# Mutating a minibinder against an Actinomycetes polyketide cyclase family protein

## The starting design

The target was an Actinomycetes protein of the polyketide cyclase/dehydrase and lipid transport family, or possibly one domain of it. The binder was a 67-residue helical minibinder.

Target: MERLDRDTVRLQVEATAESLYDLVSDVSRTPQWSPKVVSCSWLDGHTEAAVGARFLARNKERWLTWSNKPVVETTERGREFAFTRTEPGGGTIRWFYRFAPSGSGTIVEHGYEVLRPVPLALHVSLRVLLGIRDLRSDLHQNMTTSLGRLADIATTRPAQQAPTEPA

Starting design: NRRARELLEKIRELAKEYPGNKDGQLFLEIGEQTAEIIEAEEDPGAQARKTEKFARYYEAMEEFLRQ

Predicted structure:
């Protein structure tokens, strides 16, 4: 049974680092690219990303639902958006998006770093109840899908999707 | 569902055998959520399938903690 440690995926996206940062730091939009996320909303009166801000993330995998309250840790616009969440049973994972200029666009790096070990019992539980054979591979696939969707959103969003204020 | 309730009780008893064990507590927390989902399931076929997975879950918990 494979333990989580860290993983990352990368993709060249023909959009600016700042526009990509603005996308991922708007947590309410997370369901548009992240396969398991149903909704995200800021808590405690926050309306935008700030270090220490919390948001409520509601998730679903097949018939099982759960939620968590990630804490934003990094808000370097155009460079990095990151947050930490605590898993059931006490594991702690830092999730991030990093951006680096690359040619006419941006290399987006999306991944996680385990700060406190995720319990092996979680791996067993997910496998037996949800059929997830390997959590690391499942997360890797989800991150890959997320980057592909982010790239699609970012490359069709700018001028074509300008704010639709009524005339 | 009586079977799901019986399985949850077995999960609770097994977790008590490993007090302070964080894996045992995680198995219990997930087990309680799963039992609630099973009890709320209105489709008898879906409920039976979830209950069968829950029985396998108890067996996996026992095997894991016994190690």
């Amino acid at each position: 049974m494979e333990r989580l440690d860290r993983d990352t995926v990368r993709l060249q996206v023909e959009a600016t680092a700042e526009s990509l940062y603005d996308l991922v730091s708007d947590v309410s939009r997370t369901p548009q690219w992240s396969p398991k996320v149903v909704s995200c909303s800021w808590l405690d009166g926050h309306t935008e990303a700030a270090v220490g801000a919390r948001f409520l993330a509601r998730n679903k995998e097949r018939w099982l639902t759960w939620s968590n309250k990630p804490v934003v840790e990094t808000t370097e616009r155009g460079r990095e958006f990151a947050f930490t969440r605590t898993e059931p049973g006490g594991g702690t994972i830092r999730w991030f998006y990093r951006f680096a200029p690359s040619g006419s666009g941006t290399i987006v790096e999306h991944g996680y770093e385990v700060l406190r070990p995720v319990p092996l019992a979680l791996h067993v539980s997910l496998r037996v109840l949800l059929g997830i054979r390997d959590l690391r591979s499942d997360l890797h696939q989800n991150m890959t899908t997320s980057l592909g969707r982010l790239a699609d959103i970012a490359t069709t969003r700018p001028a074509q999707q300008a704010p639709t204020e009524p005339a | 569902n009586r079977r799901a309730r019986e399985l949850l009780e077995k999960i609770r008893e097994l977790a008590k055998e490993y007090p302070g064990n964080k894996d045992g507590q995680l198995f219990l927390e997930i087990g309680e959520q799963t039992a609630e989902i099973i009890e709320a399931e209105e489709d008898p076929g879906a409920q039976a399938r979830k209950t069968e997975k829950f029985a396998r879950y108890y067996e996996a918990m026992e095997e894991f903690l016994r190690q």

All structures and outcomes here were computed by a prediction model, and none was measured in a laboratory.

The binder's second and third helices lay against a target helix spanning L120 to L129 and the nearby loops and strand. On binder helix 2, D23, F27 and I30 met target A121, V124 and S125, while L26 reached target P88, G89, P119, A121 and L122. Binder T34, I37 and K50 gathered around target W63, with I37 also touching target L64. On binder helix 3, K53 met target L129, F64 met target L120 and V124, and Y57 lay against target S125, V128 and L129, hydrogen bonding to the serine.

Mutations always refer to the binder. Each round was built on the running best and compared with it.

## Helix 2 against the target helix

In round 1, D23S/L26R/I30Q was predicted to be strongly destabilizing for binding. The variant could not be placed reliably on the target. Both L26 and I30 had offered nonpolar surface, and burying charged or polar groups there was plausibly costly, although no mutation was isolated.

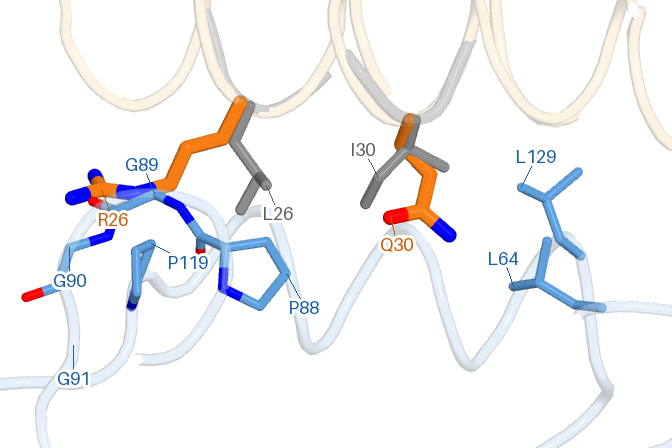
L26R and I30Q laid onto the earlier pose near target L64, P88, P119 and L129, with old side chains gray, new ones orange and target residues blue. Only one of the repeated predictions is pictured each time, with dashes for its possible hydrogen bonds; the discussion ignores those that don't recur across predictions.

In round 2, F27V was expected to weaken binding greatly. The phenylalanine had covered target A121 and V124, and with valine no dependable bound arrangement emerged. These small target side chains probably needed a large partner to fill the space above them.

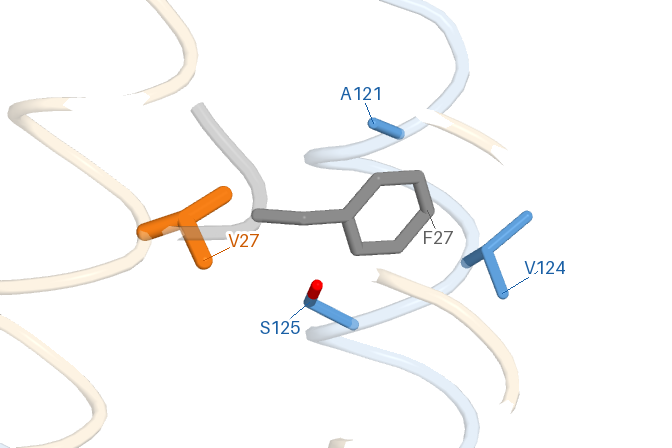
F27V beside target A121, V124 and S125.

## Helix 3 and binder position 29

Applied to the running best in round 3, K53Y/F64H heavily disfavored modelled binding. Binder K53 had touched only target L129, whereas the tyrosine also reached V128 and hydrogen bonded to S125. Binder H64 kept target L120 but lost V124. The whole binder shifted: F27 and I30 found new partners, while D23 left target A121 and L26 left A121 and L122. The tyrosine's added contacts may have come at the expense of the fit along helix 2.

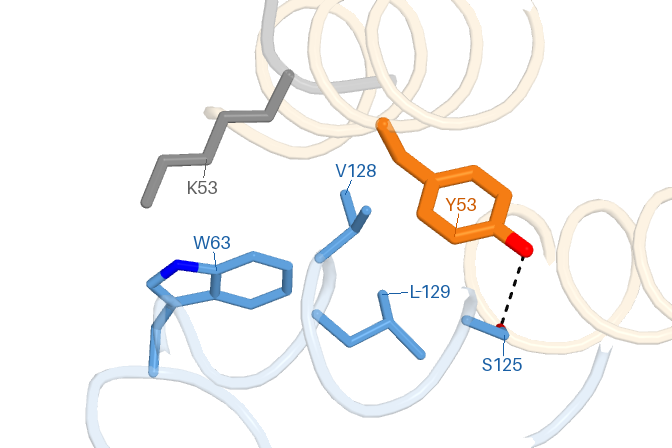
K53Y with target W63, S125, V128 and L129.

Round 4 introduced E29A/F64V, which enhanced predicted binding and became the running best. Binder position 29 had no lasting target contact before or after, and V64 kept target L120 while giving up V124. Elsewhere, binder D23 gained hydrogen bonds to the backbone of target L120 and A121. A carboxylate suits the exposed amides at the start of a helix, and either mutation might have helped it settle there.

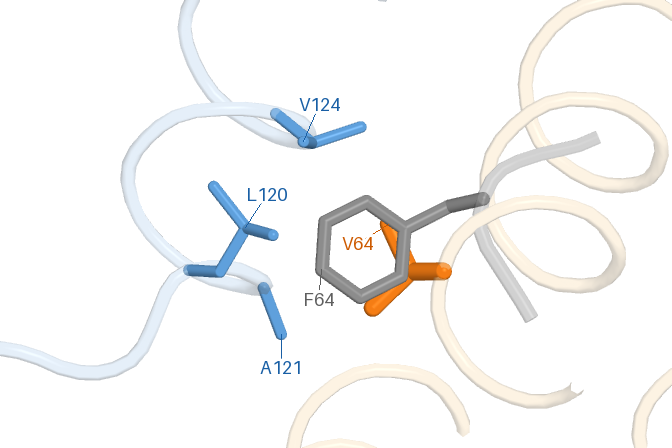
F64V near target L120, A121 and V124.

## The two ends of the helix 2 contact

Under L26A in round 5, computed binding was worse. The leucine had rested on target P88, P119, A121 and L122, while alanine only grazed P88, G89 and A121. In this design, nothing appeared to make up for the lost nonpolar contact.

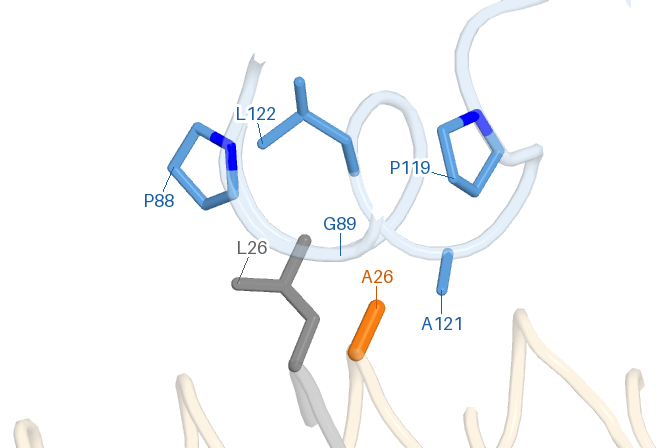
L26A among target P88, G89, P119, A121 and L122.

In round 6, I37L brought a predicted affinity gain and was carried forward. Both side chains lay against target W63, but binder T34 now also hydrogen bonded to that tryptophan. Moving the side chain's branch point may have let the ring sit more comfortably in this design.

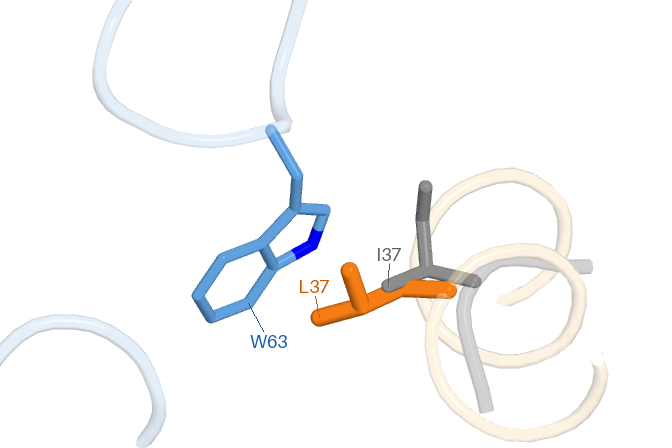
I37L against target W63.

## Contacts along the target helix

In round 7, Y57F was predicted to destabilize binding severely. The ring stayed against target S125 and L129, but the hydrogen bond to S125 went with the hydroxyl. Binder I30 and Q33 also lost target L64, and Q33 lost a hydrogen bond to target T65. The cost may therefore have reflected a looser hold on the target strand as well as the missing hydroxyl.

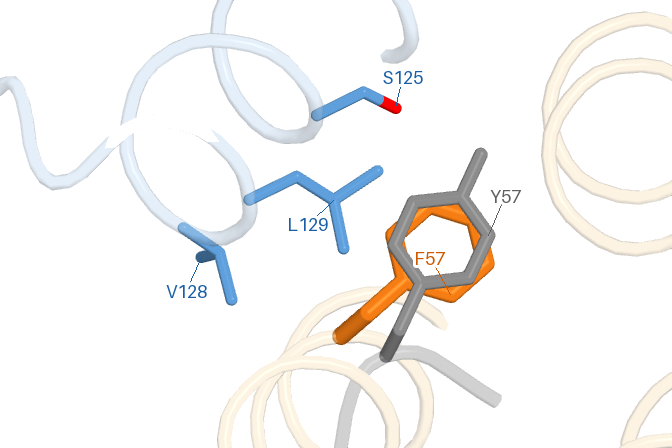
Y57F beside target S125, V128 and L129.

In round 8, D23E/K53L was expected to weaken binding. Binder E23 preserved the backbone hydrogen bonds to target L120 and A121 and added contact with P119 and L120. Binder L53 only brushed target V128 and L129, where lysine had rested on L129. These small, opposing changes did not clearly explain the decline.

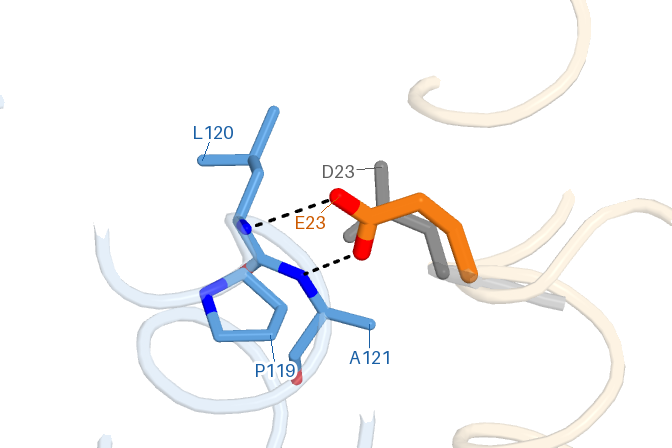
D23E near target P119, L120 and A121.

Applied in round 9, F27Q/K53E strongly disfavored predicted binding, and no credible complex formed. The ring over target A121 and V124 had become a polar amide, and the lysine beside target L129 an acid. Losing F27 could have been enough, given round 2, though the glutamate may have contributed.

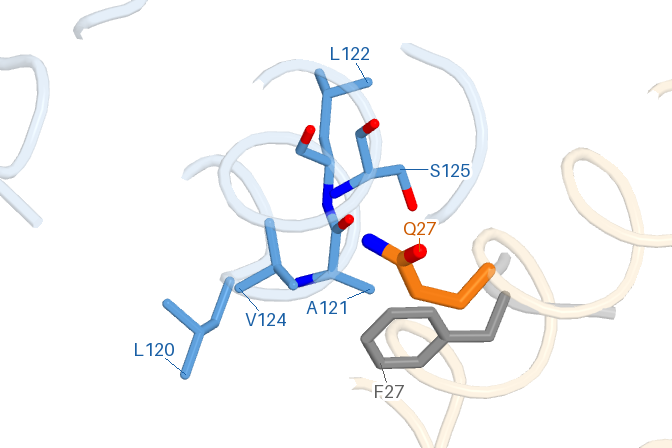
F27Q laid onto the earlier pose, with target L120, A121, L122, V124 and S125.

Round 10 changed the binder by I30Y/K53V, and modelled binding was greatly impaired. Binder Y30 kept target S125 but exchanged L64 for L122, while V53 touched target V128 as well as L129. Binder Y57 gained target V128, and Q33 lost a hydrogen bond to target T65. The bulky ring may have fitted poorly between the target's helix and strand, but its effect could not be separated from the valine's.

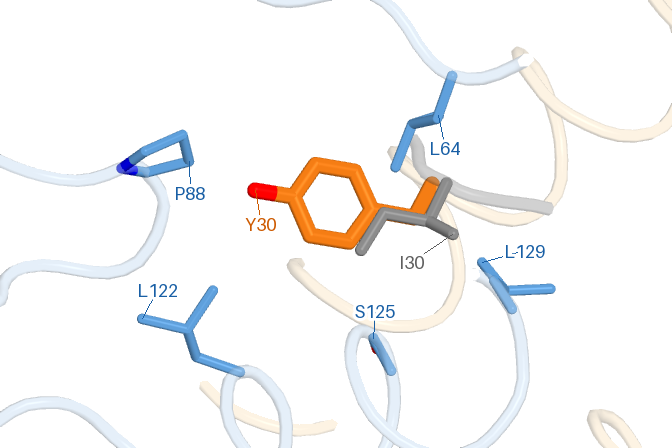
I30Y among target L64, P88, L122, S125 and L129.

Under L37E/Y57E in round 11, predicted binding was far worse, and the binder's position became uncertain. Glutamates had replaced the leucine on target W63 and the tyrosine on target S125 and L129. Both largely nonpolar patches were probably poor surroundings for a charge.

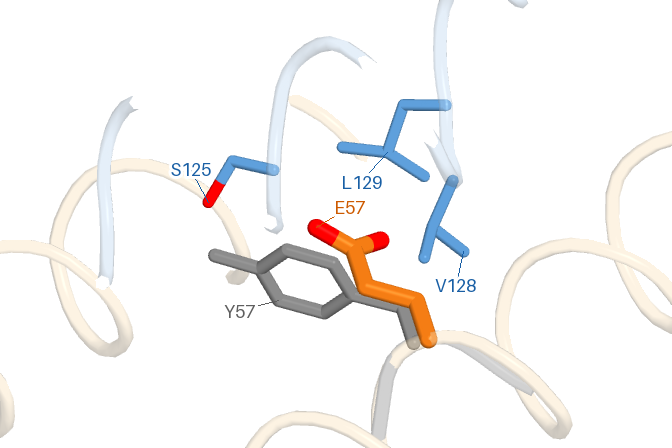
Y57E laid onto the earlier pose beside target S125, V128 and L129.

## The target's loops and strand

In round 12, L26M/Q33F/T34R gave a large predicted affinity loss, with no reliable docking. Binder L26 had touched target P88, A121 and L122, Q33 had hydrogen bonded to target T65, and T34 to target W63. Phenylalanine could not supply the glutamine's hydrogen bonds, and arginine may have crowded the tryptophan.

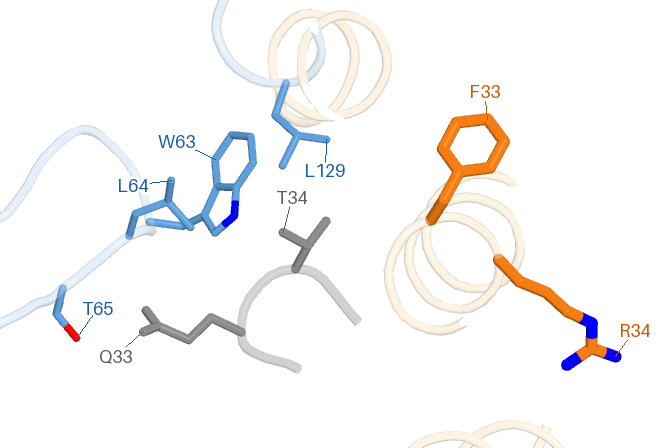
T34R and Q33F laid onto the earlier pose near target W63, L64, T65 and L129.

In round 13, L26A/K53L was predicted to be stabilizing for binding, and it became the running best. Binder A26 touched target P88 and P119, losing the leucine's contacts with A121 and L122, while L53 met target W63 where lysine had met L129. Binder I30 left target L64 for P88 and L122, T34 gained target L129, and Q33 lost L64 and a hydrogen bond to T65.

Each mutation had appeared in a variant that fared worse. Together, and with L37 present, they seemed to allow a different fit in which I30 took over some of the surface vacated at position 26.

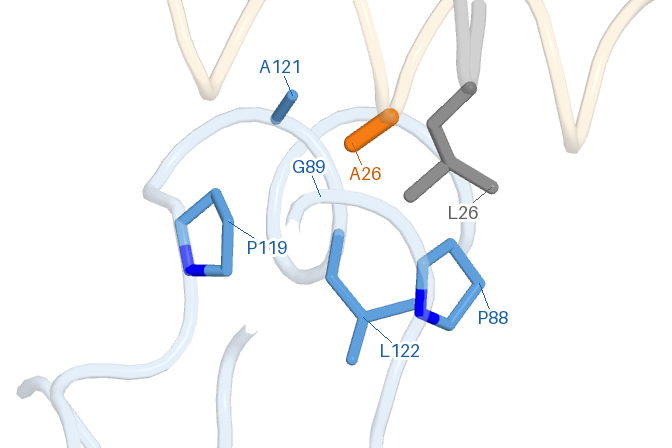
L26A with target P88, G89, P119, A121 and L122.

In round 14, D23E/Q33H/L37I was expected to weaken binding sharply, and no trustworthy placement was found. Beforehand, binder D23 had bonded to the backbone of target L120 and A121, Q33 had only skimmed target T65, and L37 had touched target L64. Glutamate's extra length may have been awkward here, although it had kept those backbone bonds in round 8.

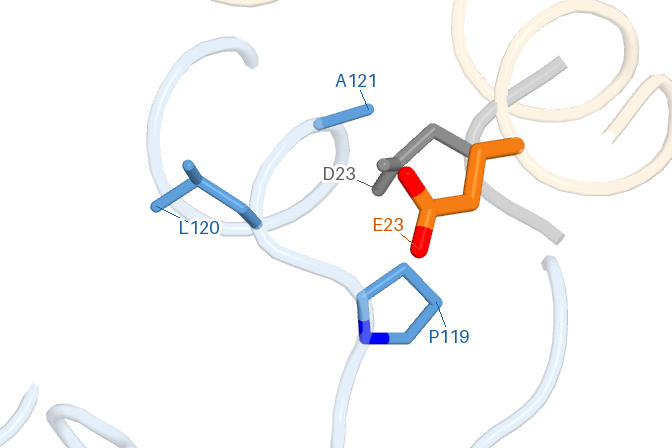
D23E beside target P119, L120 and A121.

Applied in round 15, D23P/A26F greatly disfavored modelled binding and left the complex poorly defined. Proline had no side-chain acceptor for the backbone of target L120 and A121. Phenylalanine may also have been too large for the space alanine occupied by target P88 and P119.

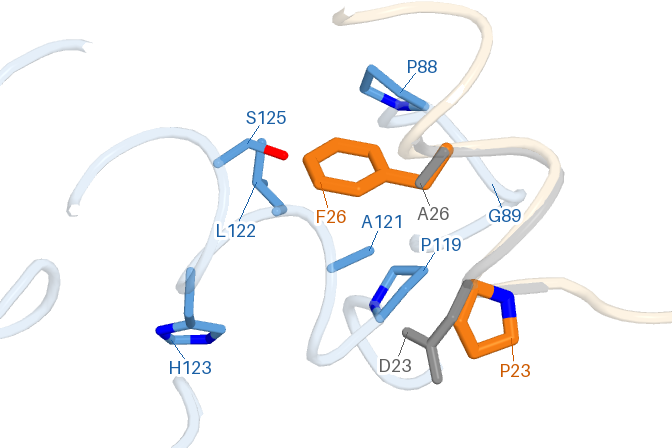
A26F and D23P laid onto the earlier pose near target P88, P119, A121 and L122.

## Both helices, from the target strand to the target helix

Round 16 introduced Q33M/Y57S, which severely impaired predicted binding and yielded no convincing bound structure. Binder Q33 had made only slight contact with target T65, so the likelier cause was losing the ring over target S125 and L129. Serine retained a hydroxyl but was probably too short to cover that surface.

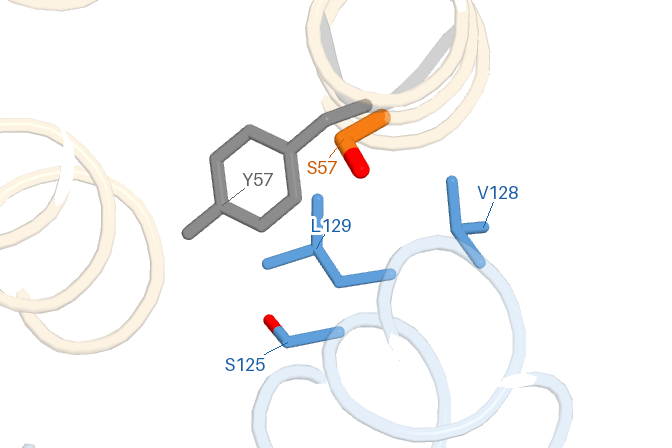
Y57S laid onto the earlier pose with target S125, V128 and L129.

Under I30V/K50T/A60R in round 17, computed binding was much worse. Binder V30 kept target S125 and touched L64 but lost P88 and L122, and T50 no longer reached target W63. Binder R60 lay against target V124, which alanine had scarcely met. Binder A26 also lost target P88, and T34 lost W63 and L129. The shorter side chains seemed to thin the interface in separate places, though none of the mutations was tested alone.

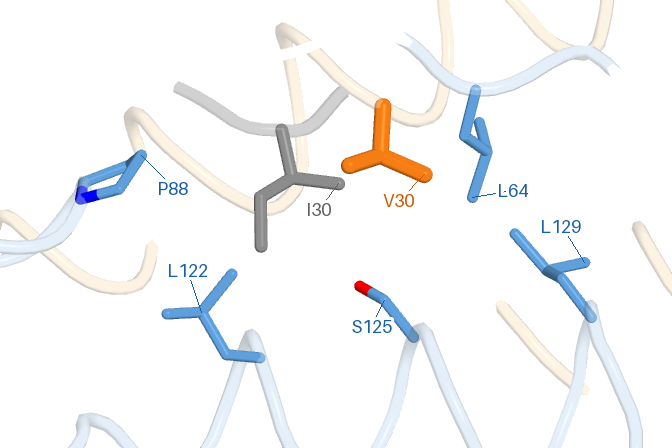
I30V among target L64, P88, L122, S125 and L129.

In round 18, Q33H/L37I/Y57F produced a predicted affinity gain and was kept. Binder H33 hydrogen bonded to the backbone of target T65, which glutamine had only skimmed, and I37 touched target W63 in addition to L64. Binder F57 stayed on target S125 and L129 without the tyrosine's hydrogen bond.

In round 7, Y57F had coincided with a loosening at the target strand, whereas here the strand contact grew, which may have made the hydroxyl dispensable. Q33H/L37I had also fared very differently in round 14, alongside E23 and Y57, so the benefit appeared to depend on the combination.

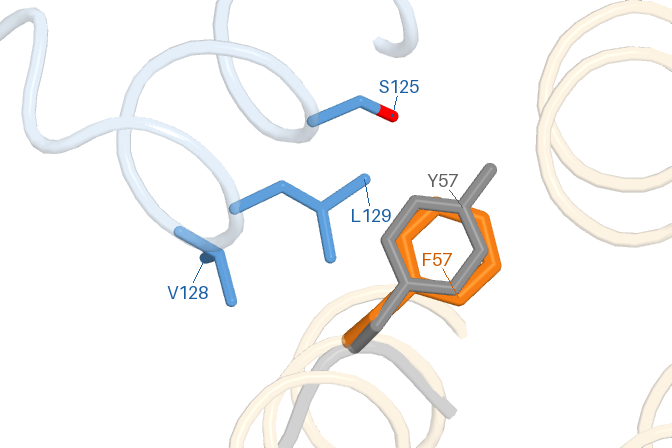
Y57F against target S125, V128 and L129.

## The final design

The round 18 variant was the overall best, with a confidently modelled interface and far better predicted binding than the start. It carried L26A/E29A/Q33H/K53L/Y57F/F64V, and position 37 had returned to isoleucine.

Final design: NRRARELLEKIRELAKEYPGNKDGQAFLAIGEHTAEIIEAEEDPGAQARKTELFARFYEAMEEVLRQ

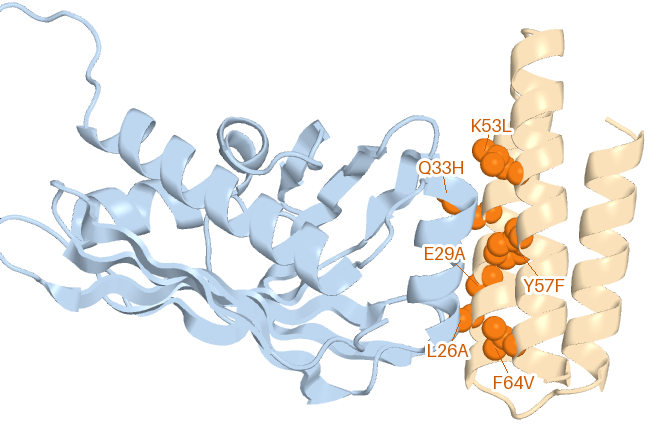
The final complex, with the target pale blue, the binder pale orange and side chains that differ from the start as orange spheres.

## What this target wants from a binder

The predictions favored nonpolar cover along the target helix: phenylalanine at binder position 27 over target A121 and V124, isoleucine at 30 against target P88, L122 and S125, and an aromatic ring at 57 over target S125 and L129. Around target W63, they favored threonine at binder position 34, leucine or isoleucine at 37, and the long lysine at 50.

Hydrogen bonds to the target backbone flanked this core. Aspartate at binder position 23 met target L120 and A121, and every variant that replaced it fared worse, though always with other mutations present. Glutamine or histidine at 33 could engage target T65.

The predictions argued against shrinking F27, and against variants that replaced I30, removed the ring at 57 or put new charges on the nonpolar patches. Other choices depended on their surroundings: alanine at 26 was favored together with leucine at 53, and phenylalanine at 57 only in the design that also carried H33 and I37.